The binder, an antibody Fv, covers a patch of NrdH-redoxin from Actinomycetes where a strand runs into a loop, with helices on either side. Exposed aromatic side chains lie there among acidic and basic ones.

Target sequence: MTLIRKPGCHLCDDAGAVVERVCAEVGAAWEERDITQDEELHRTYWEQIPVVLVDGVQHTFWRVDPDRLRRALTG

Starting Fv: VH: EVKLHQSGAELVNPGASVKISCKAPGYLFTVSQTEWVKQRPGHGLEWIGEIYPQDGDTNYNEKFKDKATFTADTSSNTAYMQLSSLTSDDSAVYYCAKFYPIYWGQGTTVTVSS VL: DIELTQSPSSMYASLGERVTITCKASQDAYYLLNWFQQKPGKSPKTLIYHADKLADGVPSRFSGSGSGQDYSLIISSLEFEDMGIYYCLQQYSIPETFGGGTKLELK

The two are predicted to dock like this:
Amino acid sequence: MTLIRKPGCHLCDDAGAVVERVCAEVGAAWEERDITQDEELHRTYWEQIPVVLVDGVQHTFWRVDPDRLRRALTG
Amino acid sequence: EVKLHQSGAELVNPGASVKISCKAPGYLFTVSQTEWVKQRPGHGLEWIGEIYPQDGDTNYNEKFKDKATFTADTSSNTAYMQLSSLTSDDSAVYYCAKFYPIYWGQGTTVTVSS
Amino acid sequence: DIELTQSPSSMYASLGERVTITCKASQDAYYLLNWFQQKPGKSPKTLIYHADKLADGVPSRFSGSGSGQDYSLIISSLEFEDMGIYYCLQQYSIPETFGGGTKLELK
């Protein structure tokens, strides 16, 4: 699972908290990617951050529903 | 330019059910949730809930969880809302919209006969 | 639930006047606040998304500002076609909620 974000972003902090909790509950690995460090990520995602990818596929952006994320990671 | 197309007006009896459709362009259908909204004169706008067309997951406003049921069909790029056990309080204009980019359907008027 | 309070509920304004409509949220909406216009018998038309971003095809006389709990829609110079009802909508927290609307009429 990948969380695409930037520093100083409150919605990204909210998403990060949900991702951390859900991934810990189900035993899923996850990583963060910072759009300020990658021109391609910035061009693709800048308006939609935070973006959650599950297996490289966009799962959600802005809001992260913990139950929906849990279902995506365990299904 | 981009538009969501809803099914036509419905005149229905109390206690019946109605199913409203909302068709989007393919490029728009799966990029975000489809939102459903109720509008009545004097009651403003109320969010009914949403569906994620990619996986079929839903969120309902608690006020509508026993009234509305959402489905989506990715093969036709169409979302559906079914309203059950209709009463006069369900007479309204119902809109679909996308979460982002925010485009609105043209609305579907449901009139429950008295 | 985040409650949105719009002010004023209705107003009269003259052509060319600068119009400001406000939307106060009961808690922080973190810029996920939108503005749309609705004319009688028509579907809503989105004007502003993400607090201050202009939607495609919307005239540049419209702008949005604000953060936290306080957001504004601004029409820099009112035109005849701007008559209608304006609503704010927050998308930060479920259930999504709408302001009560602001009816804008020509003086």

The structures are computed, and each effect on binding is a judgment drawn from a modelled interface, with nothing measured. Numbering is sequential along each chain and follows no antibody scheme. Residues marked heavy or light are the binder's, and all others are the target's. Each candidate is built on, and compared with, the best design so far, called the template.

Problem: Heavy N to Y at position 59 replaces a residue that grazes D65. Heavy F to Q at 99 replaces a ring against F61, W62 and R63, and light Y to W at 92 one that touches L11 and hydrogen-bonds to D14. How does binding respond?

Solution: The candidate is predicted to bind far more weakly and is dropped. It has no reliable pose, so its contacts are unknown. Losing aromatic packing or the hydroxyl near D14 could each contribute.

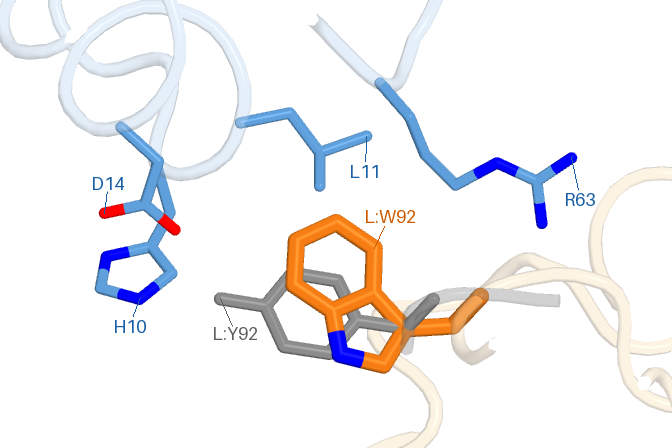
Light Y to W at 92 near H10, L11, D14 and R63, with the old side chain gray, the new one orange and the target's residues blue. Dashes in these pictures mark polar contacts in a single prediction; the description keeps to bonds found in a majority of the models.

Problem: What follows from heavy S to I at position 32, heavy F to W at 99 and light I to E at 94? The old residues touch F61, the F61 to R63 stretch, and R63, respectively.

Solution: Much weaker binding is predicted, and the template stands. The complex cannot be placed with confidence; two larger side chains may crowd F61.

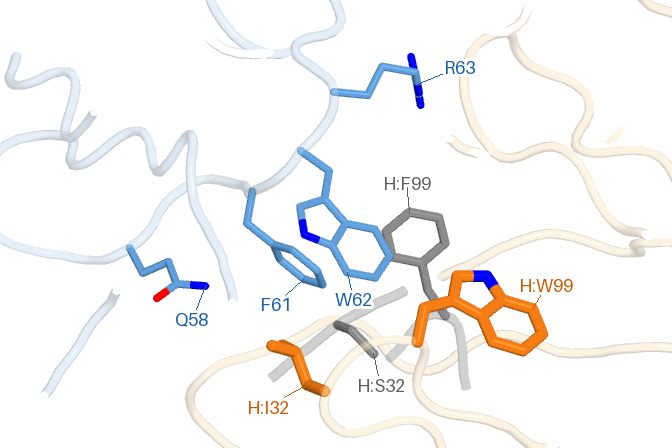
Heavy F to W at 99 and S to I at 32, with Q58, F61, W62 and R63.

Problem: Heavy D to Y at position 57 removes an acid that touches R68 and salt-bridges R71. It comes with light Q to L at 91, which has a backbone hydrogen bond with R63, and light I to L at 94, which rests on R63. What is the effect?

Solution: This candidate is predicted to bind more tightly and becomes the template. Heavy Y57 hydrogen-bonds to D65 and lies across D65, R68 and R71. Both light leucines keep their R63 contacts, and light L91 adds W62. Heavy Q54 gains a hydrogen bond to R68, while heavy F99 loses its contacts. Broader packing may outweigh the lost salt bridge, though no single mutation can be credited.

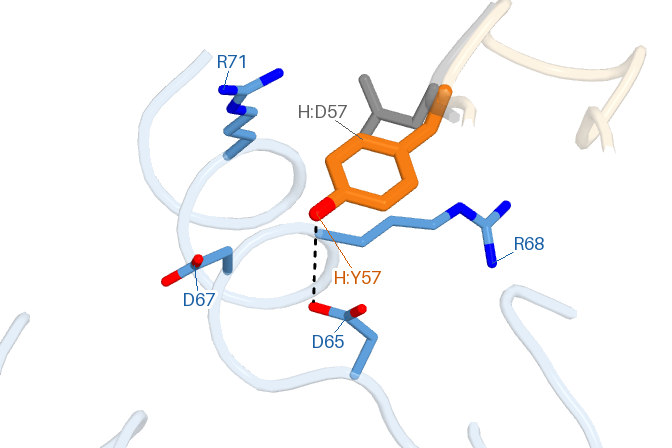
Heavy D to Y at 57, with D65, D67, R68 and R71.

Problem: Heavy Q54 hydrogen-bonds to R68 and the Q58 backbone, and heavy F99 now has no stable contact. What do Q to R at position 54 and F to M at 99 do?

Solution: Predicted binding is about the same, so the template stays. Heavy R54 trades the hydrogen bonds for contact with V57, and heavy M99 and light Y49 reach W62. Gains and losses may cancel.

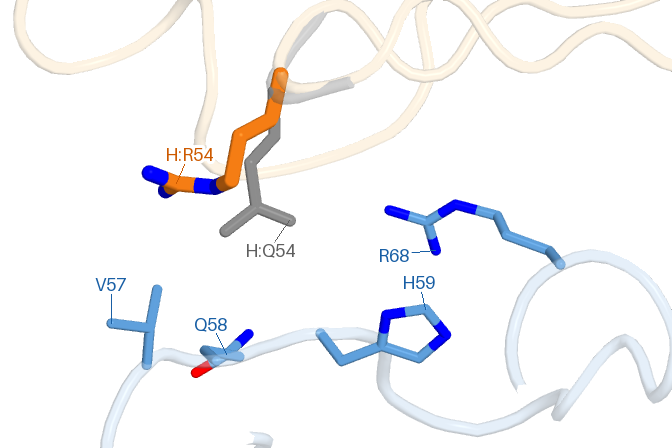
Heavy Q to R at 54, with V57, Q58, H59 and R68.

Problem: Heavy Y to V at position 100 replaces a CDR-H3 ring that touches Q48, F61 and W62 and hydrogen-bonds to E47. Light Y to F at 49 alters another E47 partner, and light L to P at 91 a residue against W62 and R63. How does the candidate fare?

Solution: It is predicted to bind far more weakly and is set aside. Heavy V100 and light P91 keep the packing partners, but light F49 only brushes E47. Both hydroxyl bonds to that acid are gone, a plausible cost.

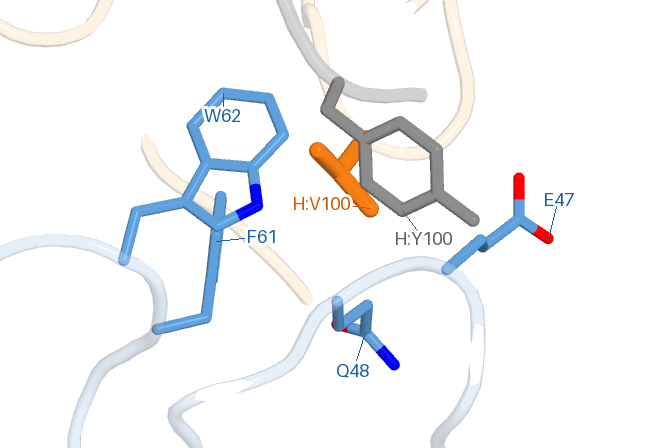
Heavy Y to V at 100, with E47, Q48, F61 and W62.

Problem: Consider heavy D to I at position 55, N to K at 59 and Y to S at 100. The first old residue salt-bridges R68, the second skims D65, and the third spans E47, Q48, F61 and W62. What happens?

Solution: The prediction is for far weaker binding, and nothing is kept. No dependable pose emerges. Removing a charge pair and a central ring together is probably too costly.

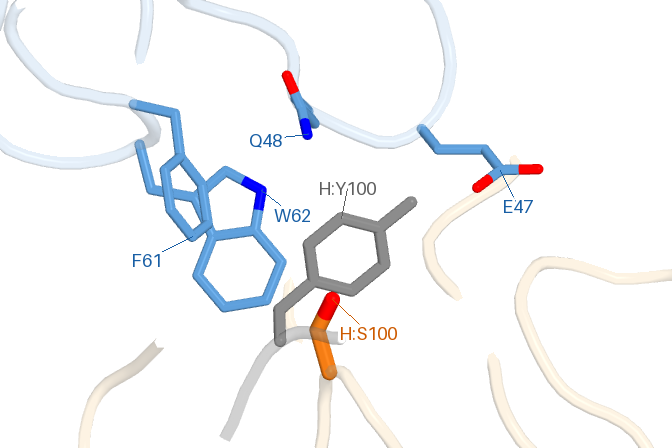
Heavy Y to S at 100, with E47, Q48, F61 and W62.

Problem: Heavy Y to N at position 100 alters the same ring. Light Y to H at 30 and K to R at 53 change residues resting on H10 and W46, respectively. Which way does binding move?

Solution: The candidate is predicted to bind more weakly, leaving the template in place. Heavy N100 retains only F61 and W62, light H30 shifts to hydrogen-bond with D14, and light R53 finds no lasting partner. Light Y49 also loses its bond to E47, and heavy E50 nears the like-charged D65, both plausible penalties.

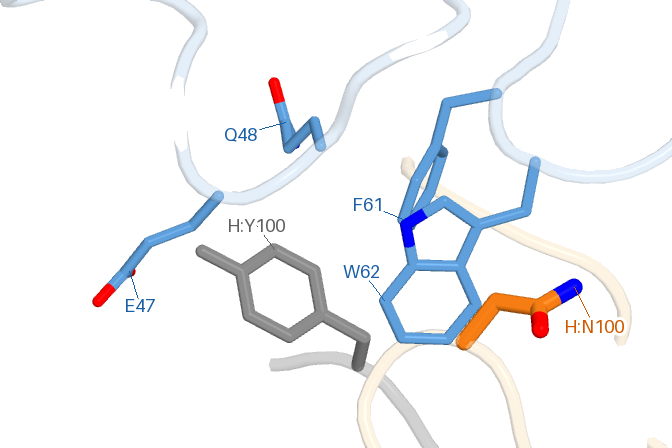
Heavy Y to N at 100, with E47, Q48, F61 and W62.

Problem: Heavy Q to R at position 54 is paired with light K to R at 53. The glutamine bonds to Q58 and R68, and the lysine leans on W46. What results?

Solution: The pair is predicted to bind more tightly, making a new template. Heavy R54 only grazes V57 and Q58, while light R53 keeps W46 and hydrogen-bonds to the E47 backbone. That added bond may help, but neither mutation is tested alone.

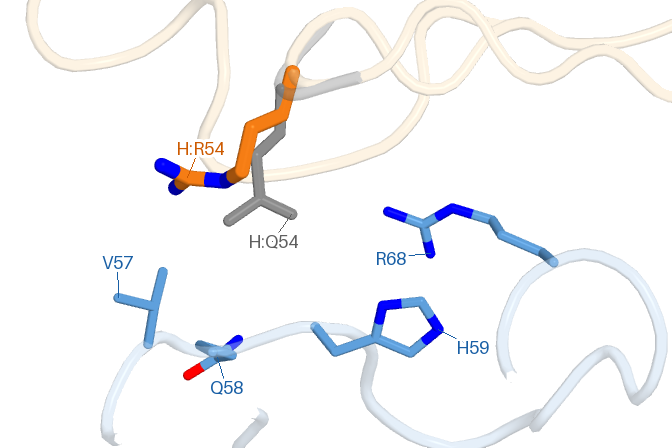
Heavy Q to R at 54, with V57, Q58, H59 and R68.

Problem: Heavy S to T at position 32 adds a methyl group to a residue against F61. Heavy P to L at 101 and light L to F at 33 change residues with no regular target contact. What is expected?

Solution: Tighter binding is predicted, and all three are carried forward. Heavy T32 stays on F61, and the other two still make no stable contact. Heavy Y100 leaves E47 and Q48 and hydrogen-bonds to the F61 backbone, heavy F99 regains F61, and heavy N59 bonds to D65. The mutations may act indirectly, by reseating the binder's loops.

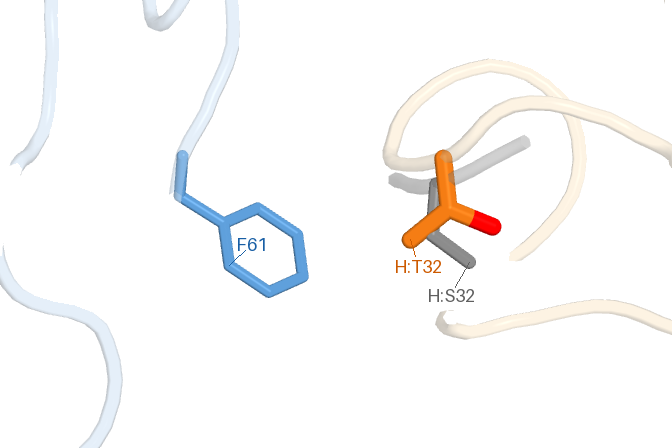
Heavy S to T at 32, with F61.

Problem: Heavy Y to N at position 57 replaces the ring spanning D65, D67, R68 and R71. Light Y to L at 30 and L to R at 94 replace contacts with H10 and R63, respectively. How do they fare?

Solution: The candidate is predicted to bind much more weakly and is discarded. Its pose is uncertain. Asparagine probably covers less of the helix, and an arginine facing R63 may be repelled.

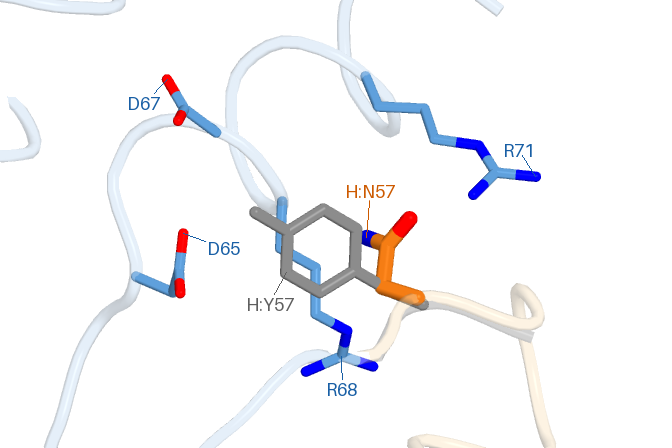
Heavy Y to N at 57, overlaid on the template's pose, with D65, D67, R68 and R71.

Problem: Heavy E to D at position 50 shortens an acid salt-bridged to R63. Heavy Y to S at 100 replaces a ring that now lies on F61, W62 and R63 and bonds to the F61 and R63 backbone. Light Y to L at 30 alters the H10 contact. What changes?

Solution: Predicted binding is far weaker, so the template holds. Heavy D50 hardly reaches R63, heavy S100 touches only W62, and light L30 moves to L11. The shorter heavy side chains seem to loosen the hold on the target's loop.

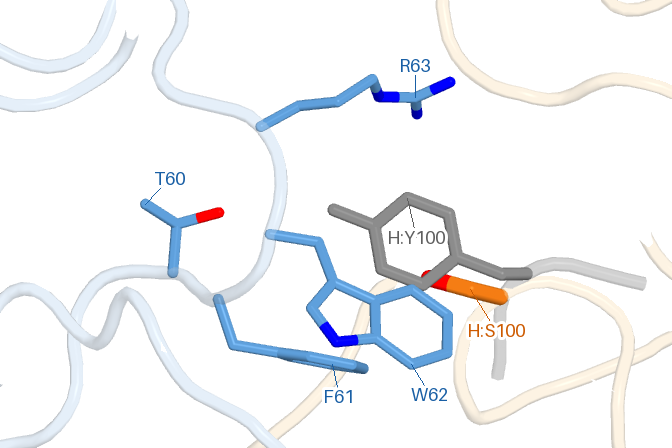
Heavy Y to S at 100, with T60, F61, W62 and R63.

Problem: What about heavy Y to F at position 52, which rests on R68, with heavy Y to R at 100, which lies along F61 to R63?

Solution: This pair is predicted to bind far more weakly and is not kept. Heavy F52 still meets R68. Heavy R100 preserves the tyrosine's contacts and adds a hydrogen bond to T60, but brings positive charge near R63, which loses its salt bridge with heavy E50. Repulsion may contribute.

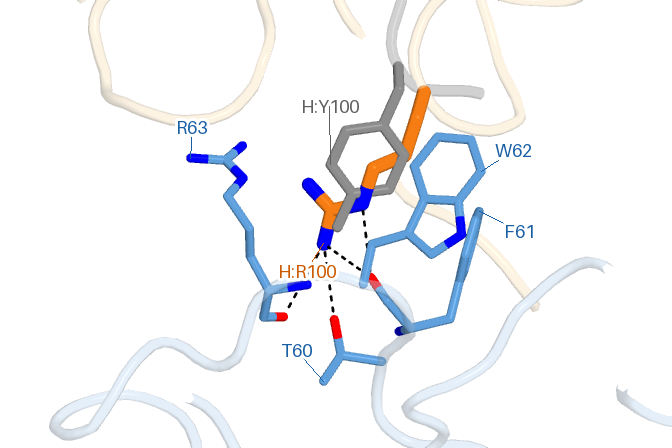
Heavy Y to R at 100, with T60, F61, W62 and R63.

Problem: Heavy Y to D at position 57 and light L to I at 94 restore starting residues, replacing contacts with the D65 to R71 stretch and with R63. Heavy Y to Q at 100 replaces the ring on F61 to R63. What is the outcome?

Solution: Much weaker binding is computed, and the template remains. Heavy D57 recovers the R71 salt bridge but leaves D65 and D67. Heavy Q100 keeps only W62 and the F61 backbone bond, light I94 scarcely meets R63, and light Y49 loses E47. One charge pair apparently cannot offset these losses.

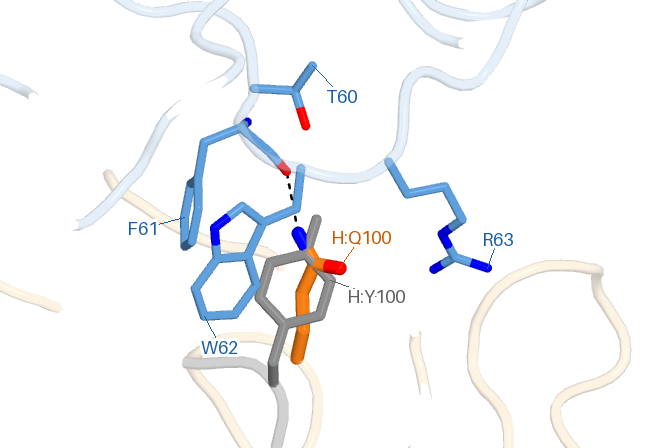
Heavy Y to Q at 100, with T60, F61, W62 and R63.

Problem: Heavy Y to R at position 100, on the F61 to R63 stretch, comes with light L to V at 91, which has a backbone bond with R63. How do they compare with the template?

Solution: They are predicted to bind far more weakly and are dropped. Heavy R100 bonds to T60 and the loop region's backbone, while light V91 touches W62 but loses R63. The heavy E50 salt bridge also disappears, suggesting that R63 is less well held.

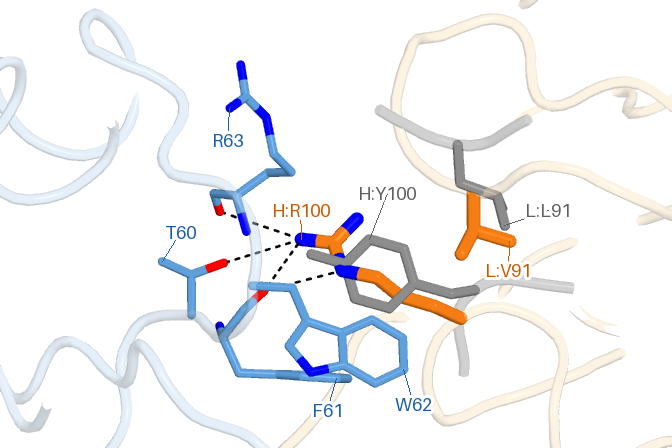
Heavy Y to R at 100 and light L to V at 91, with T60, F61, W62 and R63.

Problem: Heavy Y to R at position 100, against F61 to R63, is combined with light Y to L at 30, against H10. What follows?

Solution: Binding is predicted to be far weaker, and the template is unchanged. Light L30 touches H10 and L11, and heavy R100 again sits near the charge of R63. The heavy E50 salt bridge survives here, so its loss cannot explain all three arginine candidates. The shared swap of ring for charge is the likelier cause.

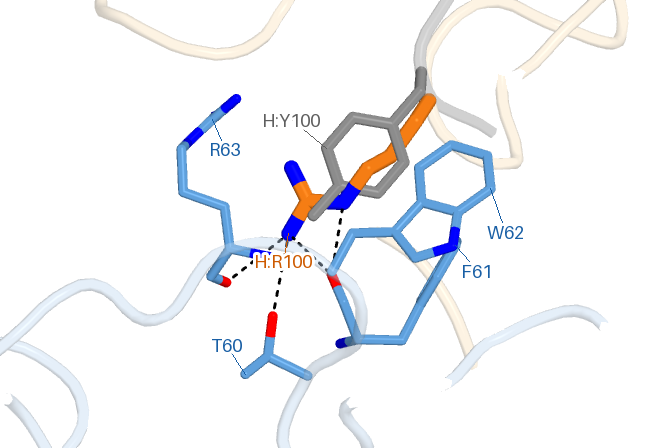
Heavy Y to R at 100, with T60, F61, W62 and R63.

Problem: Heavy Y to F at position 100 removes the hydroxyl from the ring on F61 to R63. Light L to D at 32 replaces a residue touching L11 and W62. What is the effect?

Solution: The candidate is predicted to bind much more weakly and is set aside. With no trustworthy pose, the cause is unclear. A charge between nonpolar neighbours could be costly, so the hydroxyl's own importance stays unresolved.

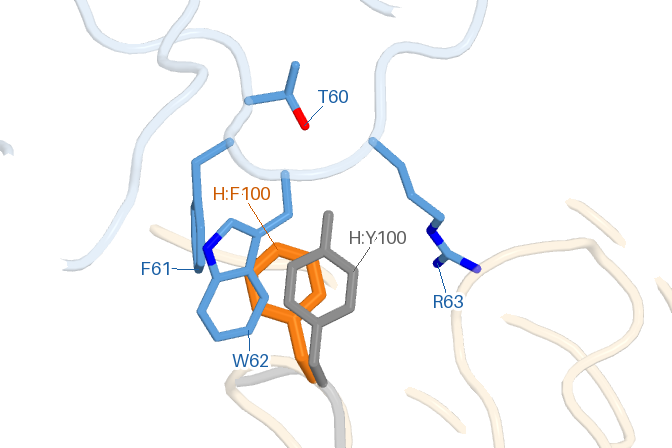
Heavy Y to F at 100, overlaid on the template's pose, with T60, F61, W62 and R63.

Problem: Heavy Y to W at position 57 enlarges the ring on D65, D67, R68 and R71, and light Y to T at 30 shrinks the residue on H10. How does binding respond?

Solution: Predicted binding is essentially unchanged, and the template is retained. Heavy W57 still bonds to D65 and covers D67, R68 and R71, while light T30 touches H10 and L11. Tryptophan seems able to do the tyrosine's job.

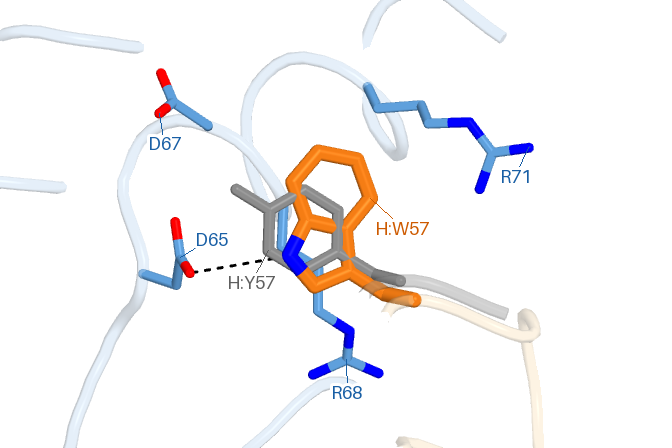
Heavy Y to W at 57, with D65, D67, R68 and R71.

Problem: Heavy D to E at position 55 lengthens the acid paired with R68. Light Y to I at 49 replaces a framework residue bonded to E47, and light L to K at 91 alters one with a backbone bond to R63. What happens?

Solution: The candidate is predicted to bind far more weakly and is not adopted. Heavy E55 and light K91 keep their bonds, but light I49 loses the target and light R53 loses its bond to the E47 backbone. Releasing E47 may be to blame, as may a lysine near R63.

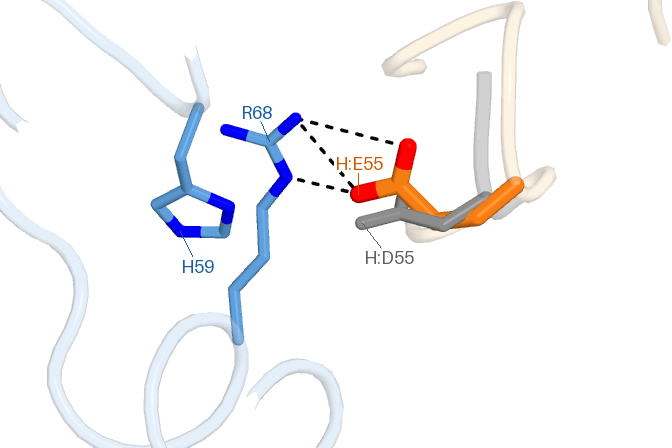
Heavy D to E at 55, with H59 and R68.

The best design is the last template, predicted to bind far more tightly than the start, with a confidently modelled interface. It carries heavy T32, R54, Y57 and L101, and light F33, R53, L91 and L94.

Final Fv: VH: EVKLHQSGAELVNPGASVKISCKAPGYLFTVTQTEWVKQRPGHGLEWIGEIYPRDGYTNYNEKFKDKATFTADTSSNTAYMQLSSLTSDDSAVYYCAKFYLIYWGQGTTVTVSS VL: DIELTQSPSSMYASLGERVTITCKASQDAYYLFNWFQQKPGKSPKTLIYHADRLADGVPSRFSGSGSGQDYSLIISSLEFEDMGIYYCLQLYSLPETFGGGTKLELK

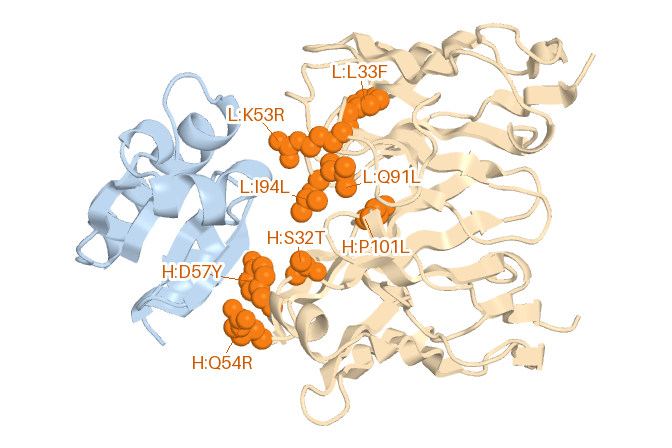
The final complex, with the target pale blue, the binder pale orange and side chains that differ from the start as orange spheres.

The predictions favor a binder that encloses F61, W62 and R63. Heavy Y100 is central: every candidate replacing it is predicted to bind more weakly, though always alongside other mutations. Heavy T32 and F99 and light L32 and H50 pack around the target's two rings, while heavy E50 and light E96 supply acids for R63, with light L91 and L94 beside it.

On one flank, the models favor a large aromatic hydrogen-bond donor at heavy 57 and an acid at heavy 55 for R68. On the other, they favor light Y49 and R53 bonding to E47, and light Y92 bonding to D14. Light 30 appears more tolerant. They disfavor small or charged residues at heavy 100, a shorter acid at heavy 50, added positive charge near R63, and charge against L11 and W62, all inferred from mutations made in combination.